Client: The target is a CENP-V/GFA domain-containing protein from Gammaproteobacteria, with this sequence: MADEIHGGCRCGGIRYKTTPTPIYQLLCYCTDCQTIGGSANYAAYGVPIETIILTKGKPHTFSIKADSGRTNSRRFCTDCGTQVWAQIDELGLASVNAFSLDDSTHFQPDSNHCSENAPDWARVDNELNERPRTAKTSH

The starting binder is a nanobody: QVQLQESGGGLVQAGGSLRLSCVASGRLTGSILLVWFRQAPGKERKFVAAIFRTSSDSAESVKGRFTISRDNAKNTVHLQMNSLKPEDTAVYYCHSFNFDTGDGYWGKGTQVTVSS

Folding the sequences together gives this model.
């Protein structure tokens, strides 16, 4: 029970489980994330792909193979459009859509990335990237 | 451009330990994901361990035996490998991925051979 968390698409046709201990939790403002998701950012809950276990359904995949040979893959539900995760295939890692988790309070982002692409109307919380500032004296 | 150089590989008996190091020519910023991979002969490259900022995880097959760490002041990532098994025999690669730019860089690899 405590060793897994659950998620899925809006329509319930795709269900999955994964680990409660992510490697990264970030807000990505890259233009691909904006275009594909229709939002200022993508809430990325990063886990090893092997920890994502489908429990219902099978997402479709949209893949682009870059000139470098990398495959960038996005997994989504064709019935309702929900992107459930993005895969960095060469790394064996996935960025789970944090809002496809049943309980999105598991997502506690600690960084912003590509924030130069944030629209002027989208307030970026710069304190996410900040660790507590050190005093003028060193540790 | 970031260049990565692995070291610390070699021949070791089963049950032994090795510590791999990977030195980056560029600064390891807070946007950099660092990953160790390994590739056995005739097999695909496999995830071993990753570290981002202060959070890390490793593949189930090495959990409890391998520990990834980073030293940002020295632009270095380490893989401490304990209780080595013949199945751990592989070329070990260091990889850096920059979430801000999408750039990724591979080291040339270091051979680890575990004899029974």
């Amino acid at each position: 029970m405590a060793d897994e968390i659950h998620g899925g698409c809006r329509c319930g046709g795709i269900r999955y489980k994964t680990t409660p201990t992510p490697i990264y939790q970030l807000l990505c403002y890259c233009t691909d994330c904006q275009t594909i998701g229709g939002s200022a950012n993508y809430a990325a809950y990063g886990v090893p792909i092997e920890t994502i276990i489908l429990t219902k359904g099978k997402p479709h995949t949209f893949s682009i193979k870059a000139d470098s040979g990398r495959t960038n893959s996005r997994r989504f539900c064709t019935d309702c459009g929900t992107q459930v995760w993005a895969q960095i295939d060469e790394l064996g890692l996935a960025s789970v859509n944090a809002f496809s988790l049943d309980d999105s309070t598991h997502f506690q982002p600690d960084s912003n990335h590509c924030s130069e692409n944030a629209p002027d109307w989208a307030r970026v919380d710069n304190e996410l990237n900040e660790r507590p500032r050190t005093a003028k004296t060193s540790h | 451009q970031v260049q990565l150089q692995e070291s610390g590989g070699g021949l070791v008996q089963a049950g032994g330990s090795l510590r791999l190091s990977c030195v980056a020519s560029g600064r390891l910023t807070g946007s950099i994901l660092l990953v160790w991979f390994r590739q056995a002969p005739g097999k695909e490259r496999k995830f071993v361990a990753a570290i981002f900022r202060t959070s890390s995880d490793s593949a189930e097959s090495v959990k409890g035996r391998f520990t990834i760490s980073r030293d940002n002041a020295k632009n270095t990532v380490h893989l401490q490998m304990n209780s080595l098994k013949p199945e751990d025999t592989a070329v070990y690669y260091c990889h850096s991925f920059n979430f801000d730019t999408g750039d990724g860089y591979w080291g040339k690899g270091t051979q680890v051979t575990v004899s029974s």

How does it sit on the target?

Consultant: With each chain numbered sequentially, rather than by an antibody scheme, the binder's CDR2 places A50, S55 and D57 against target I23, and F52 against Y24 on the same strand. Binder R53 hydrogen bonds to the backbone of target N129. Binder L33 in CDR1 and framework residues F37 and F47 together cover target P48, E90, L91 and L93.

In CDR3, H95 and F97 meet target R70 and L91, F99 rests on target Y24, L26 and H113, and D100 hydrogen bonds to target H113 and the C114 backbone. These structures, and every verdict on whether binding rises, falls or holds, are computed rather than measured.

Client: What does the candidate F52Y/S55G do?

Consultant: It is expected to enhance affinity and becomes the current lead. Binder Y52 keeps a ring against target Y24, also reaches I23, and hydrogen bonds to target S111 and H113. G55 gives up most of serine's contact with target I23. Elsewhere, binder R53 gains a salt bridge to target D110, while H95 leaves target L91. The new hydroxyl plausibly helps, but the two replacements cannot be credited separately.

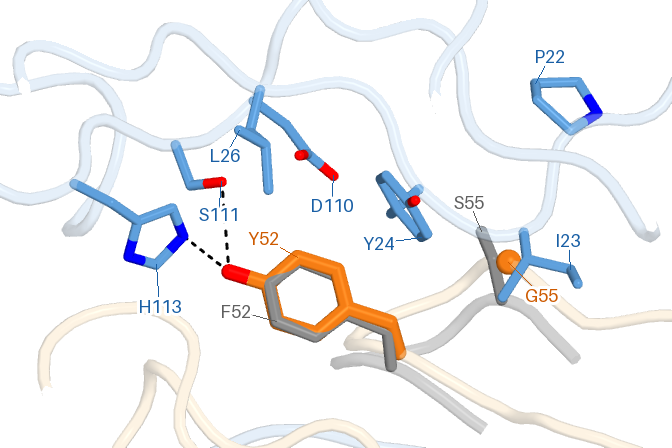
F52Y/S55G, with old side chains gray, new ones orange and target residues blue, including I23, Y24, S111 and H113. Dashes in these pictures mark polar contacts in a single prediction; the discussion ignores those that don't recur across predictions.

Client: And adding D57N?

Consultant: That is predicted to be helpful, so the current lead now carries F52Y/S55G/D57N. Like aspartate, N57 lies against target I23 and P48, but it adds a hydrogen bond to the backbone of target T21. An amide can donate a hydrogen bond where a carboxylate cannot, which likely explains the gain, even though binder F37 loses contact with target E90.

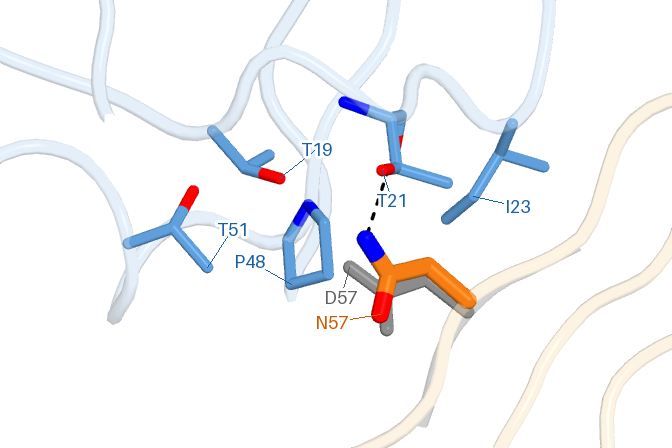
D57N beside target T21, I23 and P48.

Client: How does S58I/G104V compare with that?

Consultant: It is expected to reduce affinity sharply and is dropped. Binder S58 only grazes target P48 and E50, and I58 has no lasting contact. In CDR3, V104 settles against target R70, and H95 regains target L91. These contacts do not explain the loss; branched side chains may strain the loops.

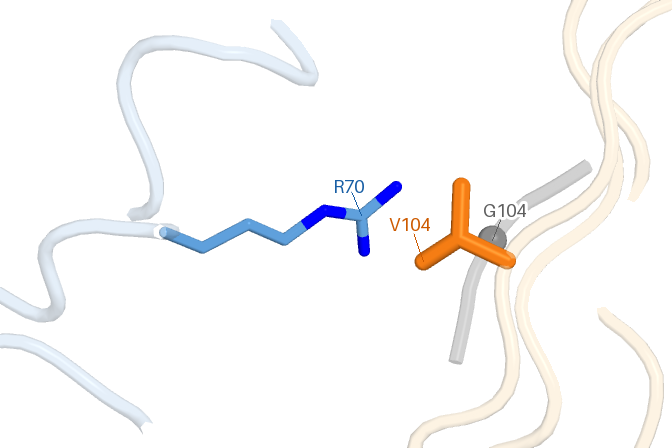
G104V beside target R70.

Client: What about A59S?

Consultant: The replacement is predicted to be harmless, without benefit, so the current lead stays. Alanine and serine both just skim target E50, and the added hydroxyl finds no steady partner there.

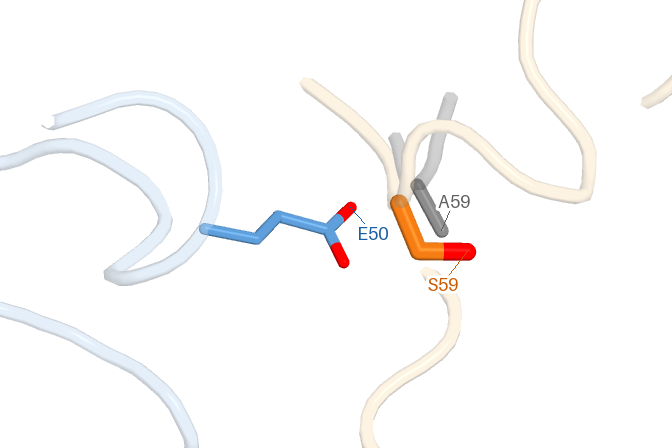
A59S beside target E50.

Client: How does G55M/G104E fare?

Consultant: This candidate is predicted to be harmful and is not kept. Where the glycines make little contact, M55 presses on target P22 and I23, and E104 forms a salt bridge with target R70. Binder S31 and F97 also gain contacts. However, binder H95 loses its hydrogen bond to R70, and L33 and R53 leave target L93 and S111, respectively. The new contacts may displace more useful ones.

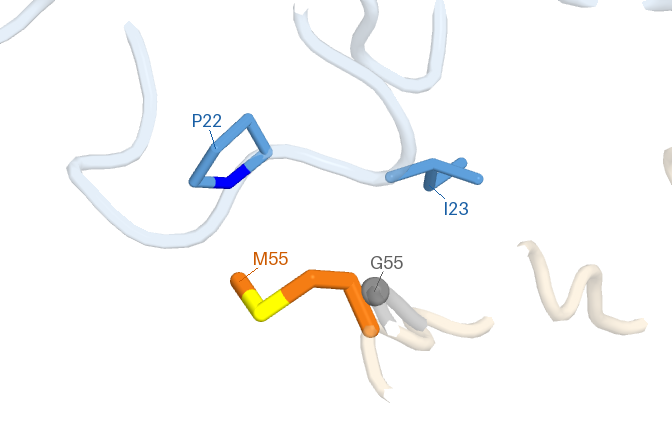
G55M beside target P22 and I23.

Client: What happens with A50D/I51R?

Consultant: The pair is expected to reduce affinity greatly and is discarded. In the current lead, binder A50 sits on target I23, which I51 only brushes. The candidate has no reliable placement, so its contacts are unknown. Putting a charge against a hydrophobic isoleucine could be costly, though either replacement may be responsible.

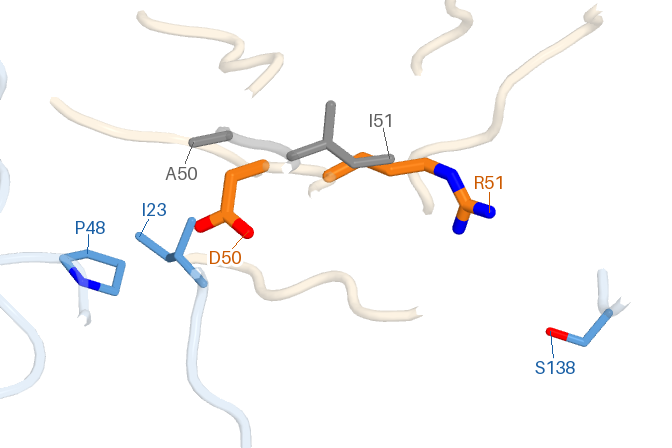
A50D/I51R with target I23, P48 and S138.

Client: And N57E/F99M?

Consultant: That is predicted to be very harmful, leaving the current lead in place. Binder E57 still meets target I23 and P48 but lacks the hydrogen bond to T21. M99 keeps contact with target Y24 and L26, while a backbone hydrogen bond takes the place of ring packing on H113. Binder D100 loses its bond to H113, although R53 gains contacts with target L128 and N129. Losing the amide, the aromatic ring or both could account for the drop.

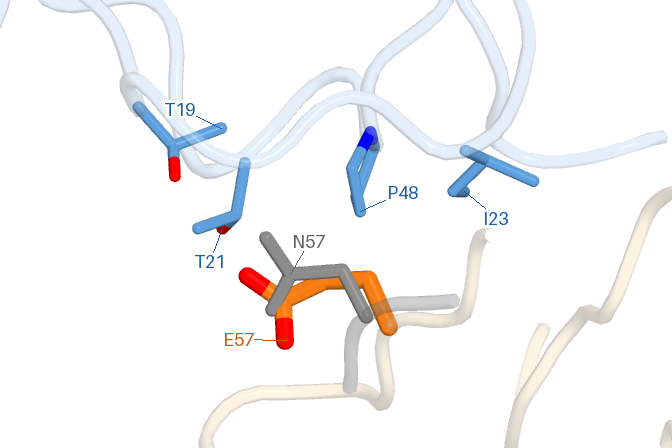
N57E beside target T21, I23 and P48.

Client: What does Y52T do alone?

Consultant: It is expected to reduce affinity, so tyrosine stays. Binder T52 still touches target I23 and hydrogen bonds to its backbone, but gives up packing on Y24 and the bond to S111. Binder R53 also leaves S111, while T54 gains a hydrogen bond to target D110. Threonine seems too short to bridge the two target strands as tyrosine does.

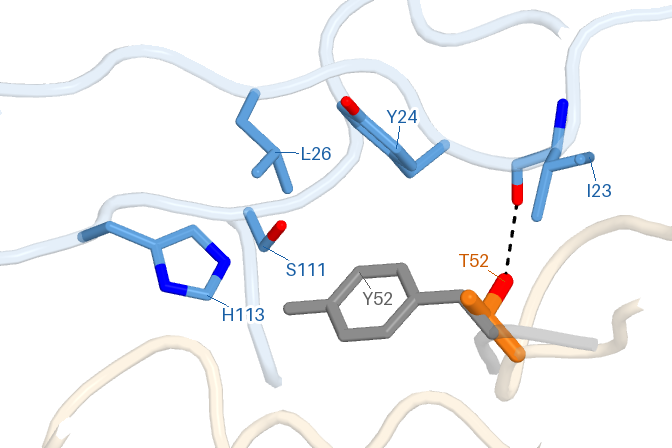
Y52T beside target I23, Y24 and S111.

Client: How about S56R?

Consultant: Affinity is expected to stay about the same, and the replacement is not adopted. Both side chains make only glancing contact with target T21, P22 and I23, suggesting that the larger one points into solvent. Binder Y52 gains some packing on target S111, to no evident advantage.

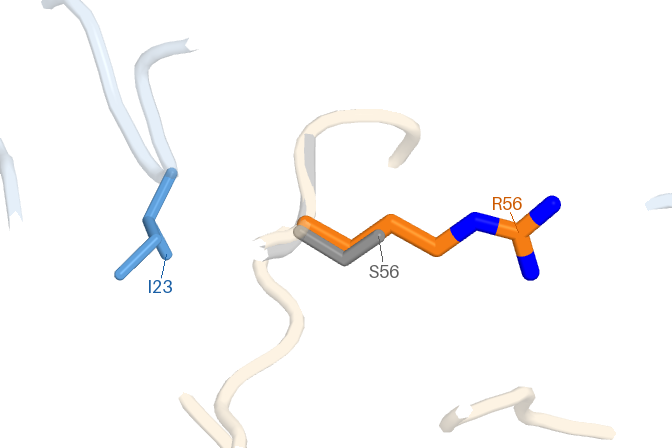
S56R beside target I23.

Client: What is the prediction for I51T/R53H?

Consultant: This pair is predicted to be harmless, and the current lead stands. Binder position 51 remains at the fringe of target I23, while H53 leans on target D110 instead of S111. Binder Y52 and D100 add packing on target S111 and H113, respectively, and L33 loses target L93. These small shifts may balance out.

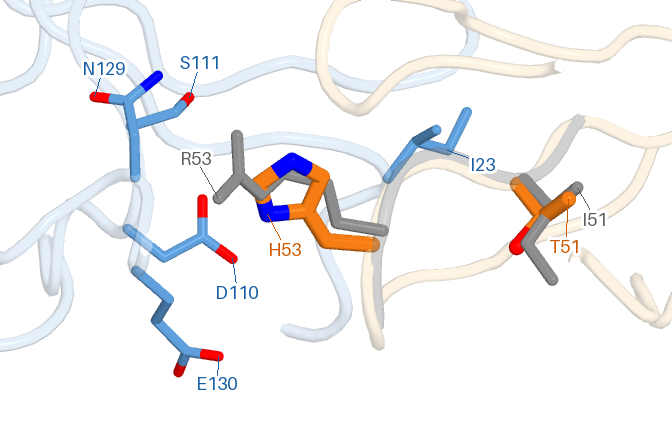
I51T/R53H with target I23, D110, S111 and N129.

Client: And A50M/D100Y?

Consultant: The candidate is predicted to be strongly harmful and is set aside. It cannot be positioned with confidence, so only the old contacts offer clues: binder A50 rests on target I23, and D100 hydrogen bonds to target H113. Both new side chains are bulkier, and either might crowd the interface.

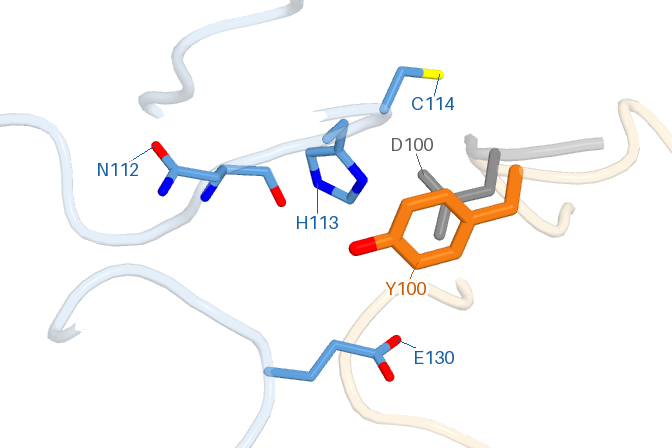
D100Y, with the candidate laid onto the earlier design's pose, near target N112, H113, C114 and E130.

Client: What does G102T change?

Consultant: It is expected to leave affinity much as it is, and is not carried forward. Binder G102 lightly touches target S68 and R70, and T102 only skims R70. This edge of CDR3 apparently has room for a small side chain.

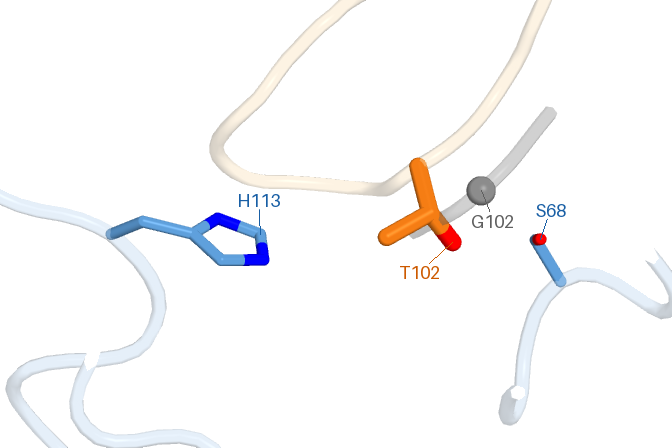
G102T beside target S68 and H113.

Client: How does Y52E/G102S come out?

Consultant: Together they are expected to reduce affinity, so neither is kept. Binder E52 still lies on target I23 and Y24, but loses the hydrogen bond to S111 and brings a negative charge near target D110. Binder R53 leaves S111, and S102 makes no stable contact. Given the results for Y52T and G102T, position 52 is the likelier cause, perhaps partly through charge repulsion.

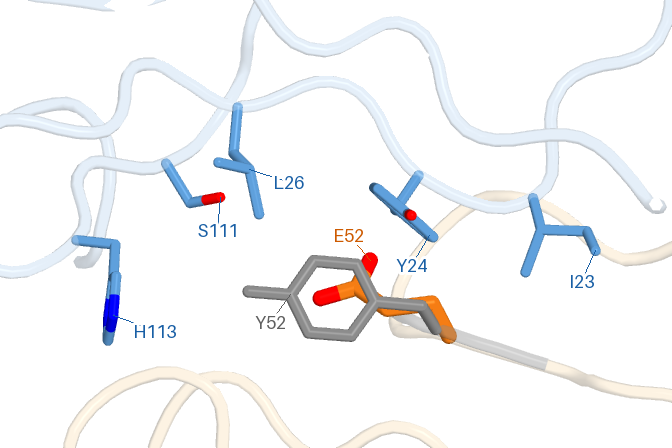
Y52E beside target I23, Y24 and S111.

Client: What about D100S/G102I?

Consultant: This combination is predicted to be harmful, and the current lead remains. Binder S100 hardly reaches target H113, to which aspartate hydrogen bonds, and I102 only brushes target S68, R70 and H113. Binder L33 loses target L93, while Y52 adds packing on target S111. The lost carboxylate or the poorly buried isoleucine may be to blame.

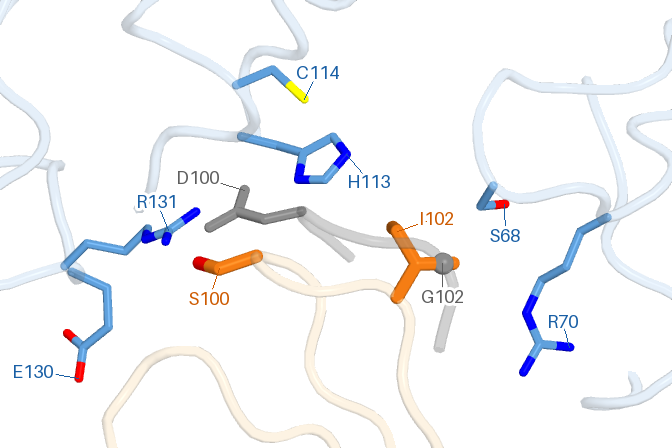
D100S/G102I with target S68, R70, H113 and C114.

Client: And T29S/N57D?

Consultant: It is expected to reduce affinity severely and is rejected. No dependable binding arrangement emerges. Binder T29 has no regular target contact, whereas N57 supplies the hydrogen bond to target T21. Restoring aspartate undoes an earlier gain, but the starting design docks with D57, so that alone may not explain so large a loss.

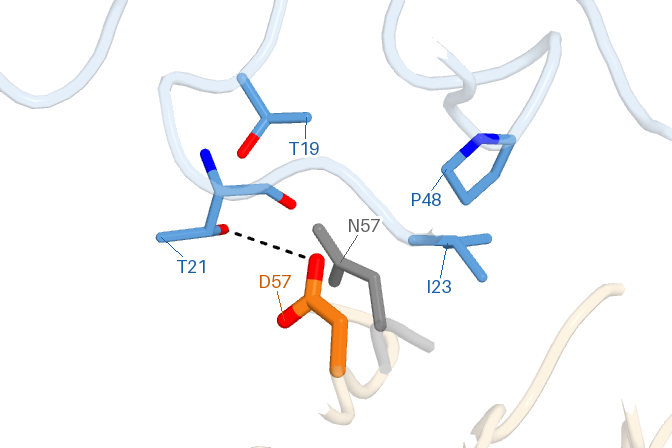
N57D with target T21, I23 and P48.

Client: How does R53W/F97N perform?

Consultant: It is predicted to be harmful and is not retained. Binder W53 trades target S111 for D110, N129 and R133, and T54 gains a hydrogen bond to D110. In CDR3, however, N97 loses phenylalanine's packing on target R70 and nearly all contact with L91, and H95 loses its bond to R70. The weakened CDR3 patch probably outweighs the additions in CDR2.

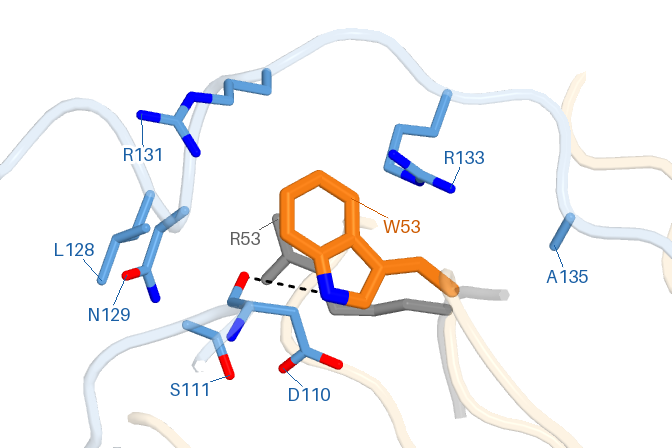
R53W beside target D110, S111, N129 and R133.

Client: What does S31D do?

Consultant: This CDR1 replacement is predicted to be harmless, though it earns no place in the current lead. Binder S31 hydrogen bonds to target E130, while D31 has no consistent contact. That bond appears to contribute little, perhaps because water can substitute for it.

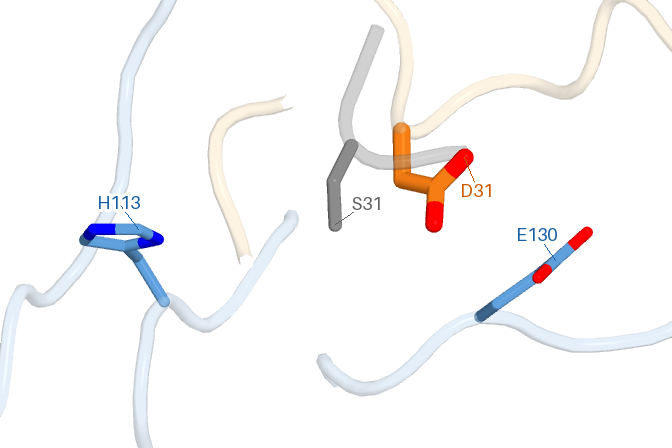
S31D with target H113 and E130.

Client: And G30R?

Consultant: No real change in affinity is expected, so glycine stays. Binder G30 is just within reach of target E130, and R30 merely grazes N129 and E130 without forming a salt bridge. Binder D100 loses its hydrogen bond to target H113, suggesting that this bond alone is not decisive.

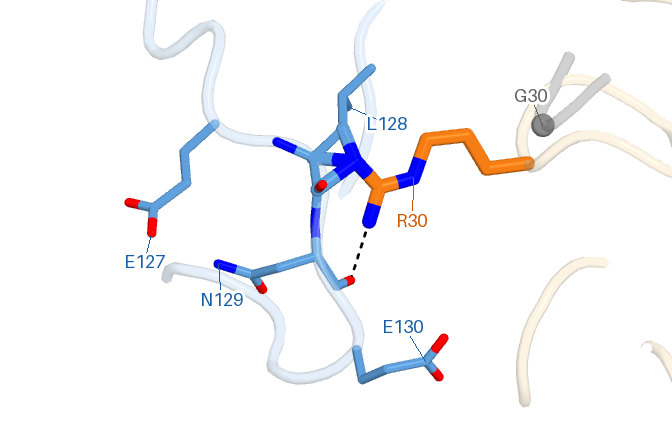
G30R beside target N129 and E130.

Client: Which design is best overall?

Consultant: The one carrying F52Y/S55G/D57N, a combination expected to enhance affinity greatly over the start, with a confidently predicted interface. Its sequence is: QVQLQESGGGLVQAGGSLRLSCVASGRLTGSILLVWFRQAPGKERKFVAAIYRTGSNSAESVKGRFTISRDNAKNTVHLQMNSLKPEDTAVYYCHSFNFDTGDGYWGKGTQVTVSS

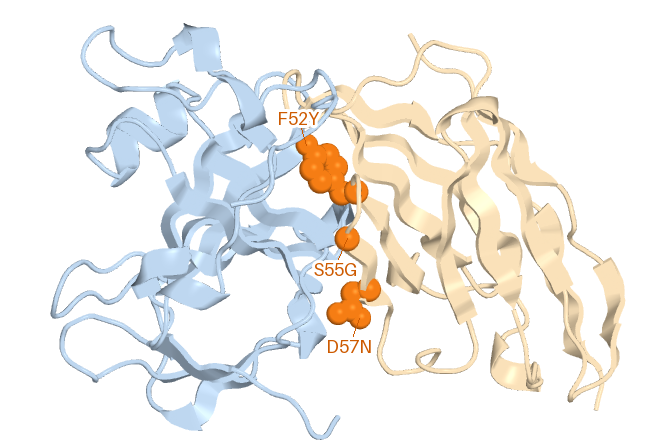
The whole final complex, with the target pale blue, the binder pale orange and side chains that differ from the start as orange spheres.

Client: So what does this target want from a binder?

Consultant: The predictions favor a CDR2 that covers target I23 and Y24 and adds uncharged hydrogen bonding groups around them. The clearest evidence is for tyrosine at binder position 52, reaching target S111, and asparagine at 57, bonding to the backbone of target T21. They also favor keeping small residues at binder positions 50, 55 and 104, aromatic F97 on target R70 and L91, and aromatic F99 on target Y24, L26 and H113, although that evidence comes from paired replacements. Binder H95 and D100 supply polar contacts, while L33, F37 and F47 provide hydrophobic cover, untested by direct replacement.

The predictions argue against shortening Y52, placing acidic side chains at binder positions 52 or 57, and probably adding bulk or charge at 50. Peripheral binder positions 30, 31, 56, 59 and 102 each tolerate a replacement without predicted gain. Extra contacts are no guarantee of better predicted affinity, especially when existing ones around target Y24, R70 and S111 are lost in exchange.